# Fitting an antibody to the surface of a lipoyl-binding protein

How can an antibody grip a surface where charged and greasy side chains lie side by side? Covering hydrocarbon is usually favorable, but a charge or backbone group stripped of water needs a new partner. This site, on a lipoyl-binding domain-containing protein from Candidatus Bipolaricaulota, posed that problem with its mix of glutamates, arginines and aliphatic patches.

Target sequence: MMDIVVPDLGEVGEVKLVRWLVAAGEEVEAGEAVAEVEAEKAVFVVEAPVAGVFDRIIVGPGGITRPGEAIARLRAG

Starting antibody Fv: VH: QVQLVQSGAEVKKPGASVKVSCKAFGYTFTDHGMHWVRQAPGQGLEWVGWITRLSGYTNYAQKFQGRVTMTRDTSISTAYMELSRLRSDDTAVYYCARTHRPALEGGIWGQGTMVTVSS VL: DIQMTQSPSSVSASVGDRVTIACRASESVGFDLNWYQQRPGKAPQLLIYAASALDSGVPSRFSGSGSGTDFTLTINSLQPEDFATYYCQQLNYDGGTFGGGTKLEIK

Here is the predicted structure of the unmutated complex.
């Protein structure tokens, strides 16, 4: 079980989760785009850190979160 | 263009097995996993299980554990569901449905395969 | 096993009405909640994933909300093609469970 977290985006303290690009039960590769987050008018892609199966959404669409916080769980293989 | 075509209707006796095929067209087969869902006549939807797109990992609903096997042959873009030790309450339409990937294309369902179990 | 309870089991409404359908999980499923539409004689179609995200091509009159154990599908300004049966589904790594369905009938 591994968390997918919002990466460090520099001087950004708060982001909004705009869209999920995968759903639970889907298998992803390392580096695959799994979500889009928005900070200060820019959209950033969050990638899977390792290969695994997408397990649980922690932050829903429109939810507010921060760099370093978990937004989903991945079951690494 | 994109579609899932399932094998034809089956009539089986209690105790037999059935293997339903689901052939994919119009997309890269390994970009999506595959769910299997059934629906008894006049009833709701029931999840049977899934097989993942890369590793071929399977997970089955508890009620089918030990009776269902999901496999695939990626060389012919085909998924299979085999259900054994059939009984009359297994009578249902069985659907395959590829997993939903919002970054690619949406979920597509097969046309369904009616499996009738009767003596 | 997570149980999904839908209410009501059926509802009668007129074209133009606003309808809400509820789905309750026996334990928290976070945001891992899908909604499907099934017209008579057809395979189901996904409407909403991640509790509130509309699938591509789904009309904006459909919306989903909720998290945890309580979820709602709302249809604003019903159209003739919306008369169908609607299912919620929780789905994660460990498997999935559908609700019992809500049949939406024309009044």
């Amino acid at each position: 079980m591994m968390d997918i977290v919002v990466p460090d985006l520099g001087e950004v303290g708060e982001v909004k989760l705009v869209r999920w690009l995968v759903a639970a039960g889907e298998e992803v590769e390392a580096g695959e785009a799994v979500a889009e987050v928005e900070a200060e008018k820019a959209v950033f892609v969050v990638e899977a850190p390792v290969a695994g199966v997408f397990d649980r959404i922690i932050v829903g669409p429109g939810g507010i979160t921060r760099p370093g916080e978990a937004i989903a769980r991945l079951r690494a293989g | 263009q994109v579609q899932l075509v399932q094998s034809g209707a089956e009539v089986k006796k209690p105790g037999a097995s059935v293997k339903v095929s689901c052939k994919a067209f119009g997309y890269t087969f390994t970009d999506h996993g595959m769910h299997w869902v059934r629906q008894a006549p006049g009833q709701g939807l029931e999840w049977v299980g899934w097989i993942t797109r890369l590793s071929g990992y399977t997970n089955y609903a508890q009620k089918f554990q030990g009776r269902v096997t999901m496999t695939r042959d990626t060389s012919i873009s085909t998924a299979y569901m085999e259900l054994s030790r059939l009984r009359s309450d297994d009578t249902a339409v069985y659907y395959c449905a590829r997993t939903h990937r919002p970054a690619l294309e949406g979920g597509i369902w097969g046309q369904g395969t009616m499996v009738t179990v009767s003596s | 096993d997570i149980q999904m309870t839908q209410s009501p089991s059926s509802v009668s409404a007129s074209v133009g009405d606003r309808v809400t359908i509820a789905c309750r999980a026996s334990e928290s499923v976070g945001f891992d909640l899908n909604w499907y539409q099934q017209r008579p004689g057809k395979a189901p179609q996904l409407l909403i994933y991640a509790a509130s995200a509309l699938d591509s091509g789904v009309p904006s009159r459909f919306s989903g909300s909720g998290s945890g154990t309580d979820f709602t599908l709302t249809i604003n300004s019903l159209q003739p093609e919306d008369f169908a049966t609607y299912y919620c589904q929780q789905l994660n790594y460990d498997g999935g469970t559908f609700g019992g369905g809500t049949k939406l009938e024309i009044k």

All structures and binding outcomes here were computed, not measured. H: and L: mark the antibody's heavy and light chains, and unprefixed residues belong to the target. Numbering is sequential along each chain, not by an antibody scheme. Each trial edited the best design so far, called the reference.

## Trial 1

The L:Ala53→Ser/L:Asn92→Asp variant outperformed the starting design in predicted binding. L:Asn92 had rested against Arg56, and the similarly shaped aspartate kept that contact while adding a salt bridge. Next door, L:Tyr93 gained a backbone hydrogen bond with Asp55. L:Ser53, like the alanine, only grazed Pro61, so the new charge pair seemed the likelier contributor, although neither edit was tested alone. Both were carried forward.

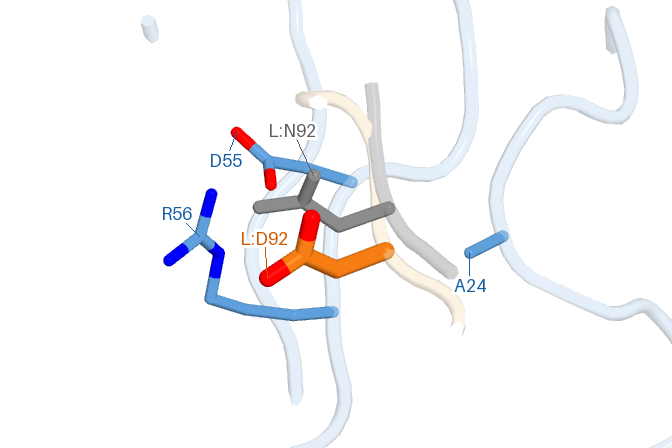
L:Asn92→Asp is shown near Ala24, Asp55 and Arg56, with the old side chain gray, the new one orange and target residues blue. Only one of the repeated predictions is pictured each time, with dashes for its possible hydrogen bonds; the description keeps to bonds found in a majority of the models.

## Trial 2

Following H:Gly56→Ala/L:Asp92→Ala, predicted binding was reduced. L:Ala92 had neither the reach nor the charge to engage Arg56, and L:Tyr93 lost contacts with Val53 and Asp55. The heavy-chain edit removed only a glancing touch on Glu27, suggesting that the loosened light-chain loop mattered more. The pair was discarded.

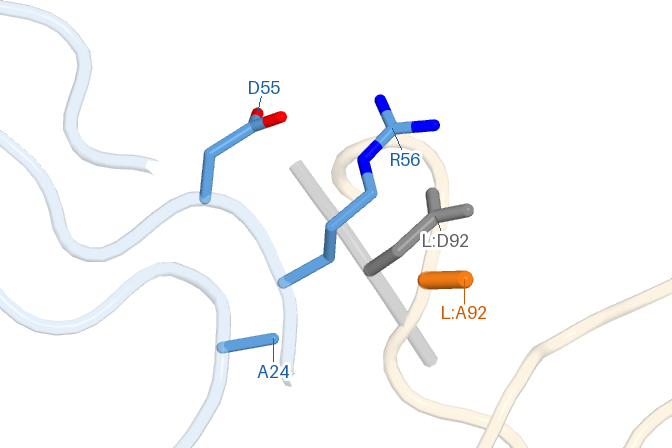
L:Asp92→Ala is shown with the target's Ala24, Asp55 and Arg56.

## Trial 3

H:Ser55→Arg/H:Arg101→Phe amounted to a neutral change in the prediction. H:Phe101 gave up the arginine's salt bridge to Glu32 and lay against Leu21, Val22 and Glu26. Meanwhile, H:Arg55 turned serine's hydrogen bond with Glu27 into a salt bridge and reached the Gly77 backbone. Gains and losses may have cancelled, or each may have been small. The reference stood.

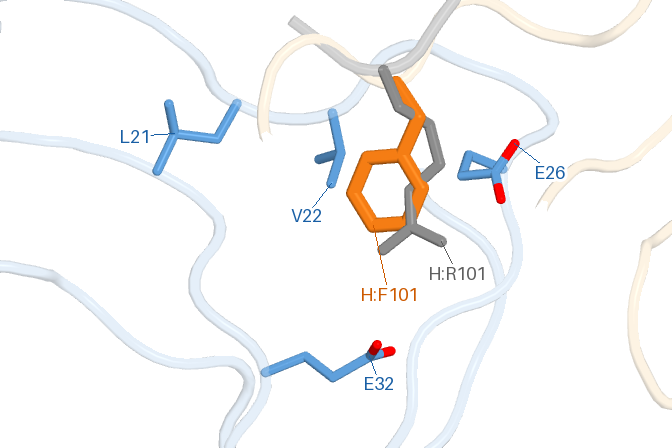
H:Arg101→Phe is shown with Leu21, Val22, Glu26 and Glu32.

## Trial 4

Under H:Leu54→Lys/H:Arg101→Tyr, modelled binding was severely impaired. H:Lys54 touched Glu27 and Glu29 as leucine had, but formed no salt bridge. H:Tyr101 exchanged the Glu32 bridge for hydrogen bonds to Glu26 and the Glu27 backbone. Partly burying an unpaired lysine may have been costly, but the two effects could not be separated. Neither edit was kept.

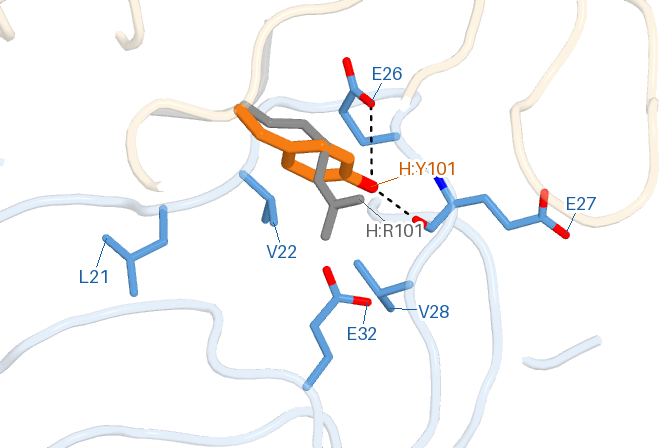
H:Arg101→Tyr appears among target residues including Val22, Glu26, Glu27 and Glu32.

## Trial 5

H:Ala103→Tyr/L:Ala50→Gly seemed to hurt predicted binding badly. H:Ala103 had sat against Leu21, and the much larger tyrosine extended to Arg19 as well. L:Gly50 lacked the methyl group that had met Pro61. Elsewhere, L:Asp92 came near the like-charged Asp55. Added bulk on one side and lost support on the other may have unsettled the fit, and both edits were dropped.

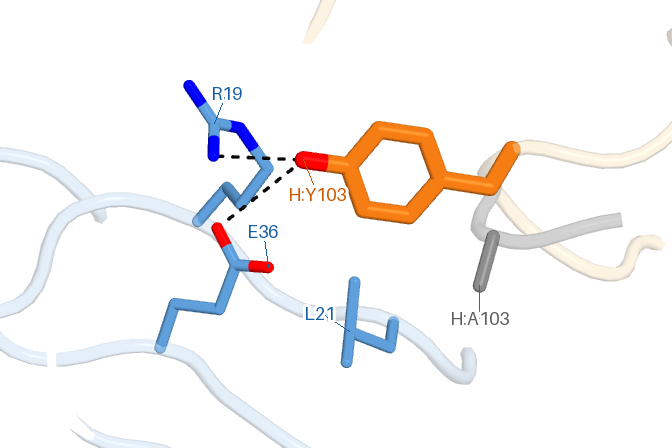
H:Ala103→Tyr is drawn beside Arg19, Leu21 and Glu36.

## Trial 6

The H:Asp31→His/H:Arg101→His variant fell far short of the reference in computed binding. H:His31 lost aspartate's faint contact with Glu26. H:His101, shorter than arginine and usually uncharged, left Glu26 and Glu32 and hydrogen-bonded to the Leu21 backbone. The backbone bond between L:Tyr93 and Asp55 also disappeared. Which edit did the damage remained unclear, and neither was retained.

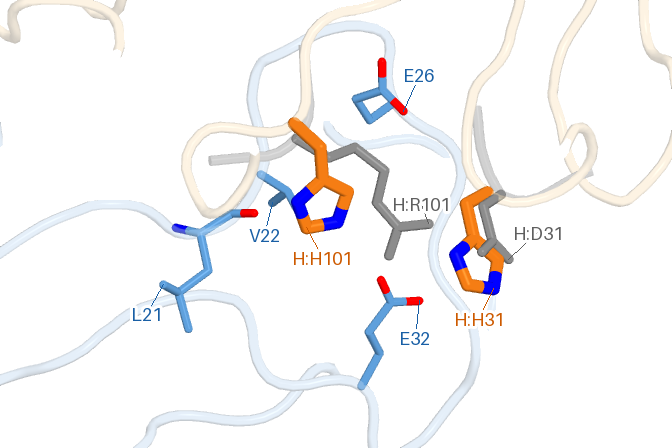
H:Arg101→His and H:Asp31→His are shown with Leu21, Val22, Glu26 and Glu32.

## Trial 7

Following H:Tyr57→Arg/L:Gly30→Ser, predicted binding was enhanced. Neither original residue had made a lasting contact. L:Ser30 now leaned on Arg56 and hydrogen-bonded to the Ile57 backbone, while H:Arg57 merely brushed Gly25 and Val53. The gain came even though L:Asp92 lost its salt bridge to Arg56. A small hydroxyl beside exposed backbone and a positive charge near an acidic strand could both have helped. This variant became the reference.

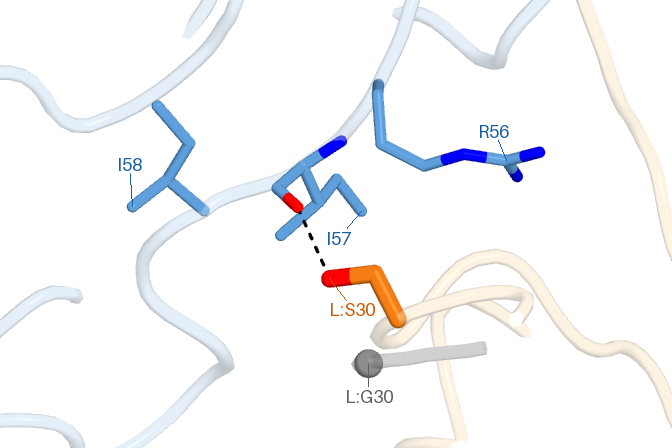
L:Gly30→Ser is drawn beside Arg56, Ile57 and Ile58.

## Trial 8

The computed verdict on H:Trp50→Lys/L:Ser52→Tyr was a neutral change. Tryptophan had covered Gly25, whereas lysine hydrogen-bonded to its backbone. L:Tyr52 settled against Pro61, which serine had scarcely reached. Aromatic contact lost in one place may have been recovered in another. The reference was unchanged.

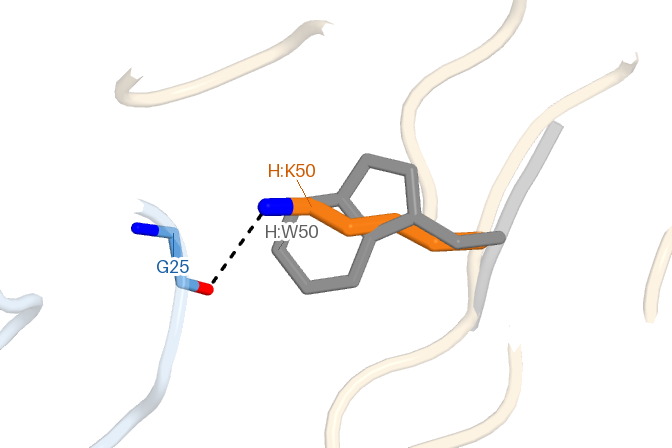
H:Trp50→Lys is shown next to the target's Gly25.

## Trial 9

Predicted binding under H:Leu54→His/L:Phe31→Ile was sharply impaired. The phenylalanine ring had spanned Ile57, Ile58, Val59 and Gly60, but isoleucine reached only Ile57. H:His54 kept leucine's contacts and added Val28, while H:Arg101 lost its bridge to Glu32. A branched side chain was plausibly a poor substitute for a broad ring, though the histidine may have shared the blame. Both edits were rejected.

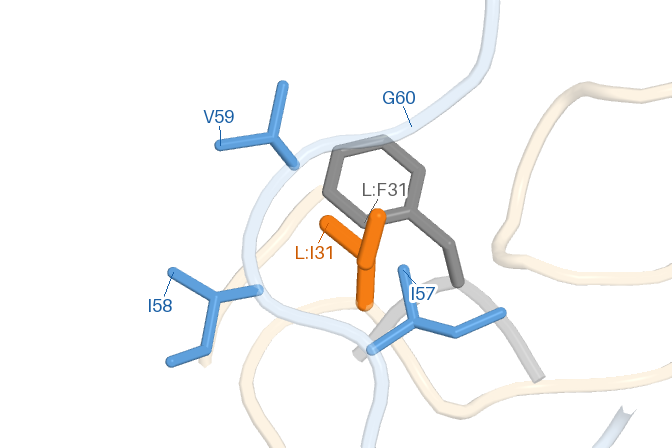
L:Phe31→Ile is shown along Ile57, Ile58, Val59 and Gly60.

## Trial 10

L:Asp32→Gly appeared to hurt modelled binding greatly. The aspartate had nestled among Ala24, Arg56 and Ile57, forming a salt bridge with Arg56 and a hydrogen bond to the Ile57 backbone. Glycine made none of these contacts. Because this edit stood alone, it pointed to L:Asp32 as an anchor, and the aspartate stayed.

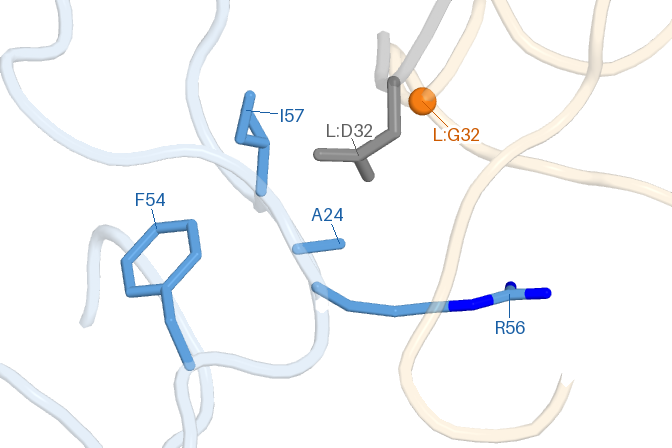
L:Asp32→Gly is drawn with Ala24, Phe54, Arg56 and Ile57.

## Trial 11

The H:Arg101→Pro variant paralleled the reference in predicted binding. Proline abandoned Glu26 and Glu32, but H:His100 picked up Leu21 and Val22, and H:Arg57 bonded to the Gly25 backbone. Either these contacts compensated or the salt bridge had been worth little. This cautioned against blaming trials 4 and 6 simply on the missing arginine. The proline was not adopted.

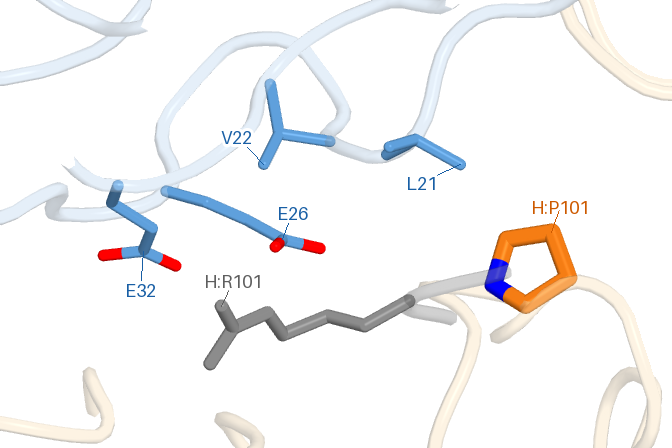
H:Arg101→Pro appears with Leu21, Val22, Glu26 and Glu32.

## Trial 12

Following L:Asp32→Phe, computed binding was greatly reduced. The ring touched Ala24, Asp55, Arg56 and Ile57, yet could supply neither the salt bridge nor the hydrogen bond. Neighboring L:Ser30 and L:Phe31 also lost contacts. Together with the glycine result, this suggested that the spot required aspartate's polar chemistry and that filling the space was not enough. The edit was dropped.

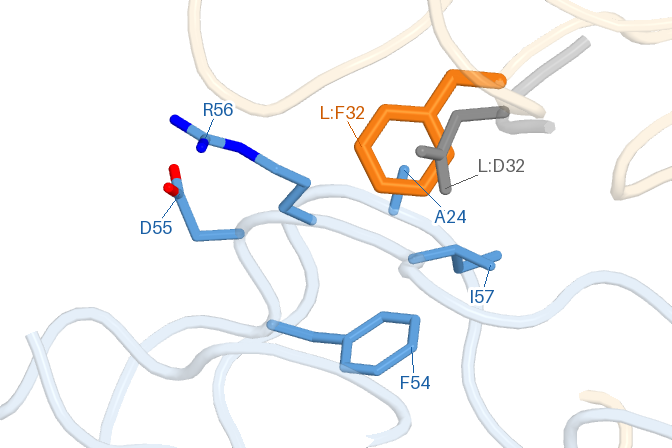
L:Asp32→Phe is shown with Ala24, Phe54, Asp55, Arg56 and Ile57.

## Trial 13

H:Ser55→Tyr came out as a neutral change in predicted binding. Tyrosine lay against Glu27 in place of serine's side-chain hydrogen bond, while the bond from its own backbone survived. H:Arg57 also gained a salt bridge to Glu27. The position's tolerance may have reflected that backbone bond, which needed no particular side chain. Serine was retained.

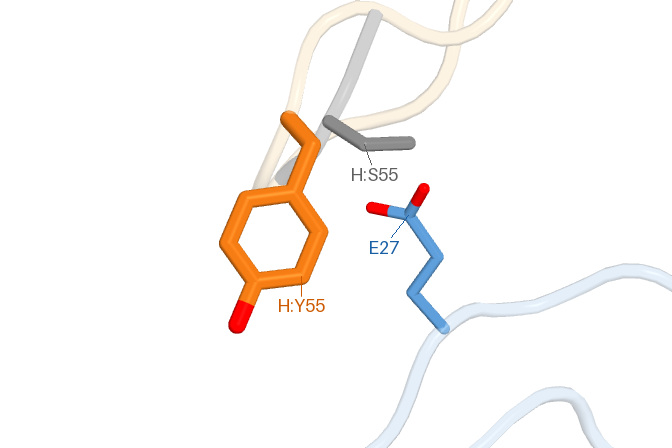
H:Ser55→Tyr is drawn beside the target's Glu27.

## Trial 14

Under H:Ser55→Ile/H:Arg57→Tyr, modelled binding was impaired. Isoleucine met Glu27 much as tyrosine had in trial 13, keeping only the backbone hydrogen bond. The restored H:Tyr57 pressed on Val53 more firmly than arginine had, but carried no charge. Since H:Ser55 had tolerated replacement, losing positive charge near the glutamates was the likelier cause, though unproven. The reference stood.

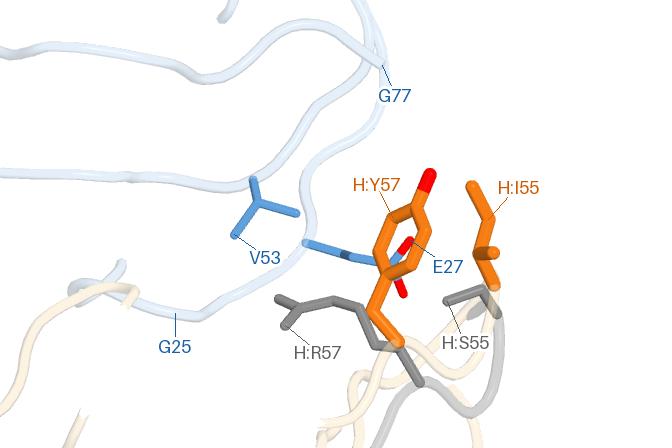
H:Ser55→Ile and H:Arg57→Tyr appear with Gly25, Glu27, Val53 and Gly77.

## Trial 15

L:Ala50→Ser seemed binding-neutral in the prediction. Serine sat against Pro61 just as alanine had, and its hydroxyl found no hydrogen-bonding partner on the target. Either small side chain apparently served, so alanine stayed.

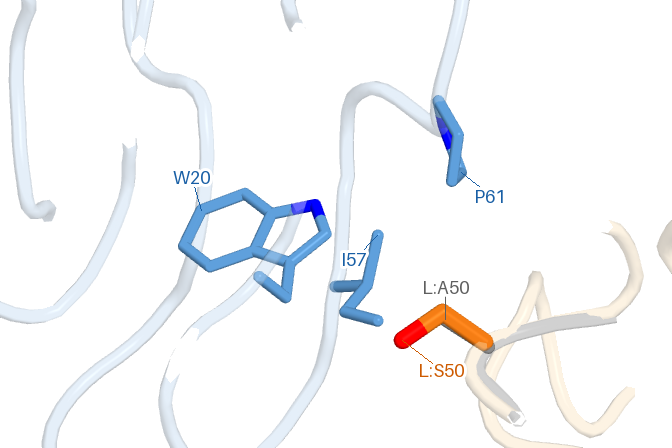
L:Ala50→Ser is shown with Trp20, Ile57 and Pro61.

## Trial 16

The L:Gly96→Ser variant outperformed the reference in predicted binding. Neither residue held a contact with the target, so direct interactions did not explain the gain. Nearby, L:Asp92 regained its Arg56 salt bridge, despite approaching Asp55, and L:Tyr93 settled against Asp55. Hydrogen bonds from H:Thr99 to Glu26 and from L:Val29 to Arg56 were lost. Replacing a flexible glycine may have favored a better-fitting loop shape. The edit was kept.

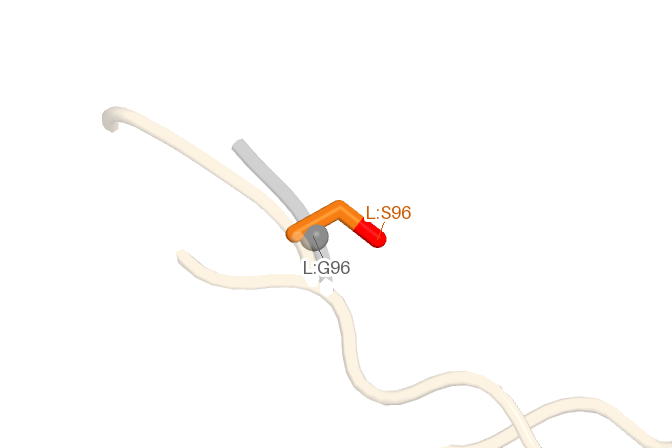
L:Gly96→Ser is shown with no target residue close enough to draw.

## The resulting design

The best design came from trial 16 and was predicted to bind far better than the start. It carried H:Tyr57→Arg/L:Gly30→Ser/L:Ala53→Ser/L:Asn92→Asp/L:Gly96→Ser.

Final sequence: VH: QVQLVQSGAEVKKPGASVKVSCKAFGYTFTDHGMHWVRQAPGQGLEWVGWITRLSGRTNYAQKFQGRVTMTRDTSISTAYMELSRLRSDDTAVYYCARTHRPALEGGIWGQGTMVTVSS VL: DIQMTQSPSSVSASVGDRVTIACRASESVSFDLNWYQQRPGKAPQLLIYAASSLDSGVPSRFSGSGSGTDFTLTINSLQPEDFATYYCQQLDYDGSTFGGGTKLEIK

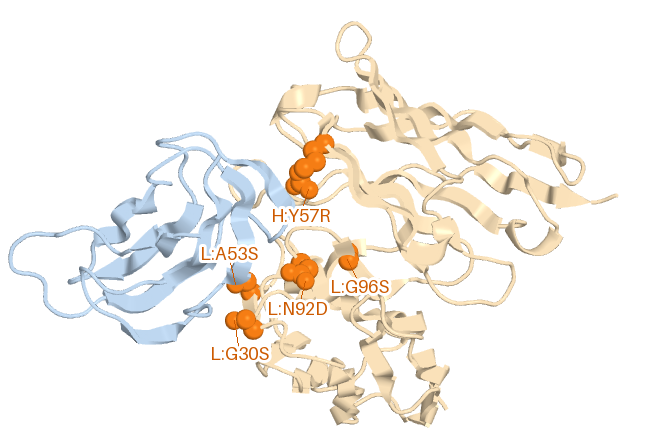
The final complex is shown with the target pale blue, the antibody pale orange and side chains that differ from the start as orange spheres.

## What this target wanted from a binder

The predictions most clearly favored a short acid at L:Asp32, paired with Arg56 and the Ile57 backbone. Around it, they favored a small hydroxyl at L:Ser30, a broad ring at L:Phe31 and another acid at L:Asp92, although that evidence came from paired edits. Alanine or serine suited L:50 against Pro61, and L:Ser96 helped without a direct contact.

Across the site, the loop from H:Thr52 to H:Ser55 held Glu27 largely through backbone hydrogen bonds, with H:Arg53 bridging to Glu32. Positive charge at H:57 appeared welcome, while H:Ser55 and H:Arg101 each tolerated some replacement.

The predictions argued most strongly against trading L:Asp32 for a gap or a hydrophobic ring. Less certainly, they disfavored polar replacements for H:Leu54, bulk at H:Ala103, glycine at L:50 and loss of the L:Phe31 ring. Overall, they favored modest polar additions around intact anchors over extra bulk.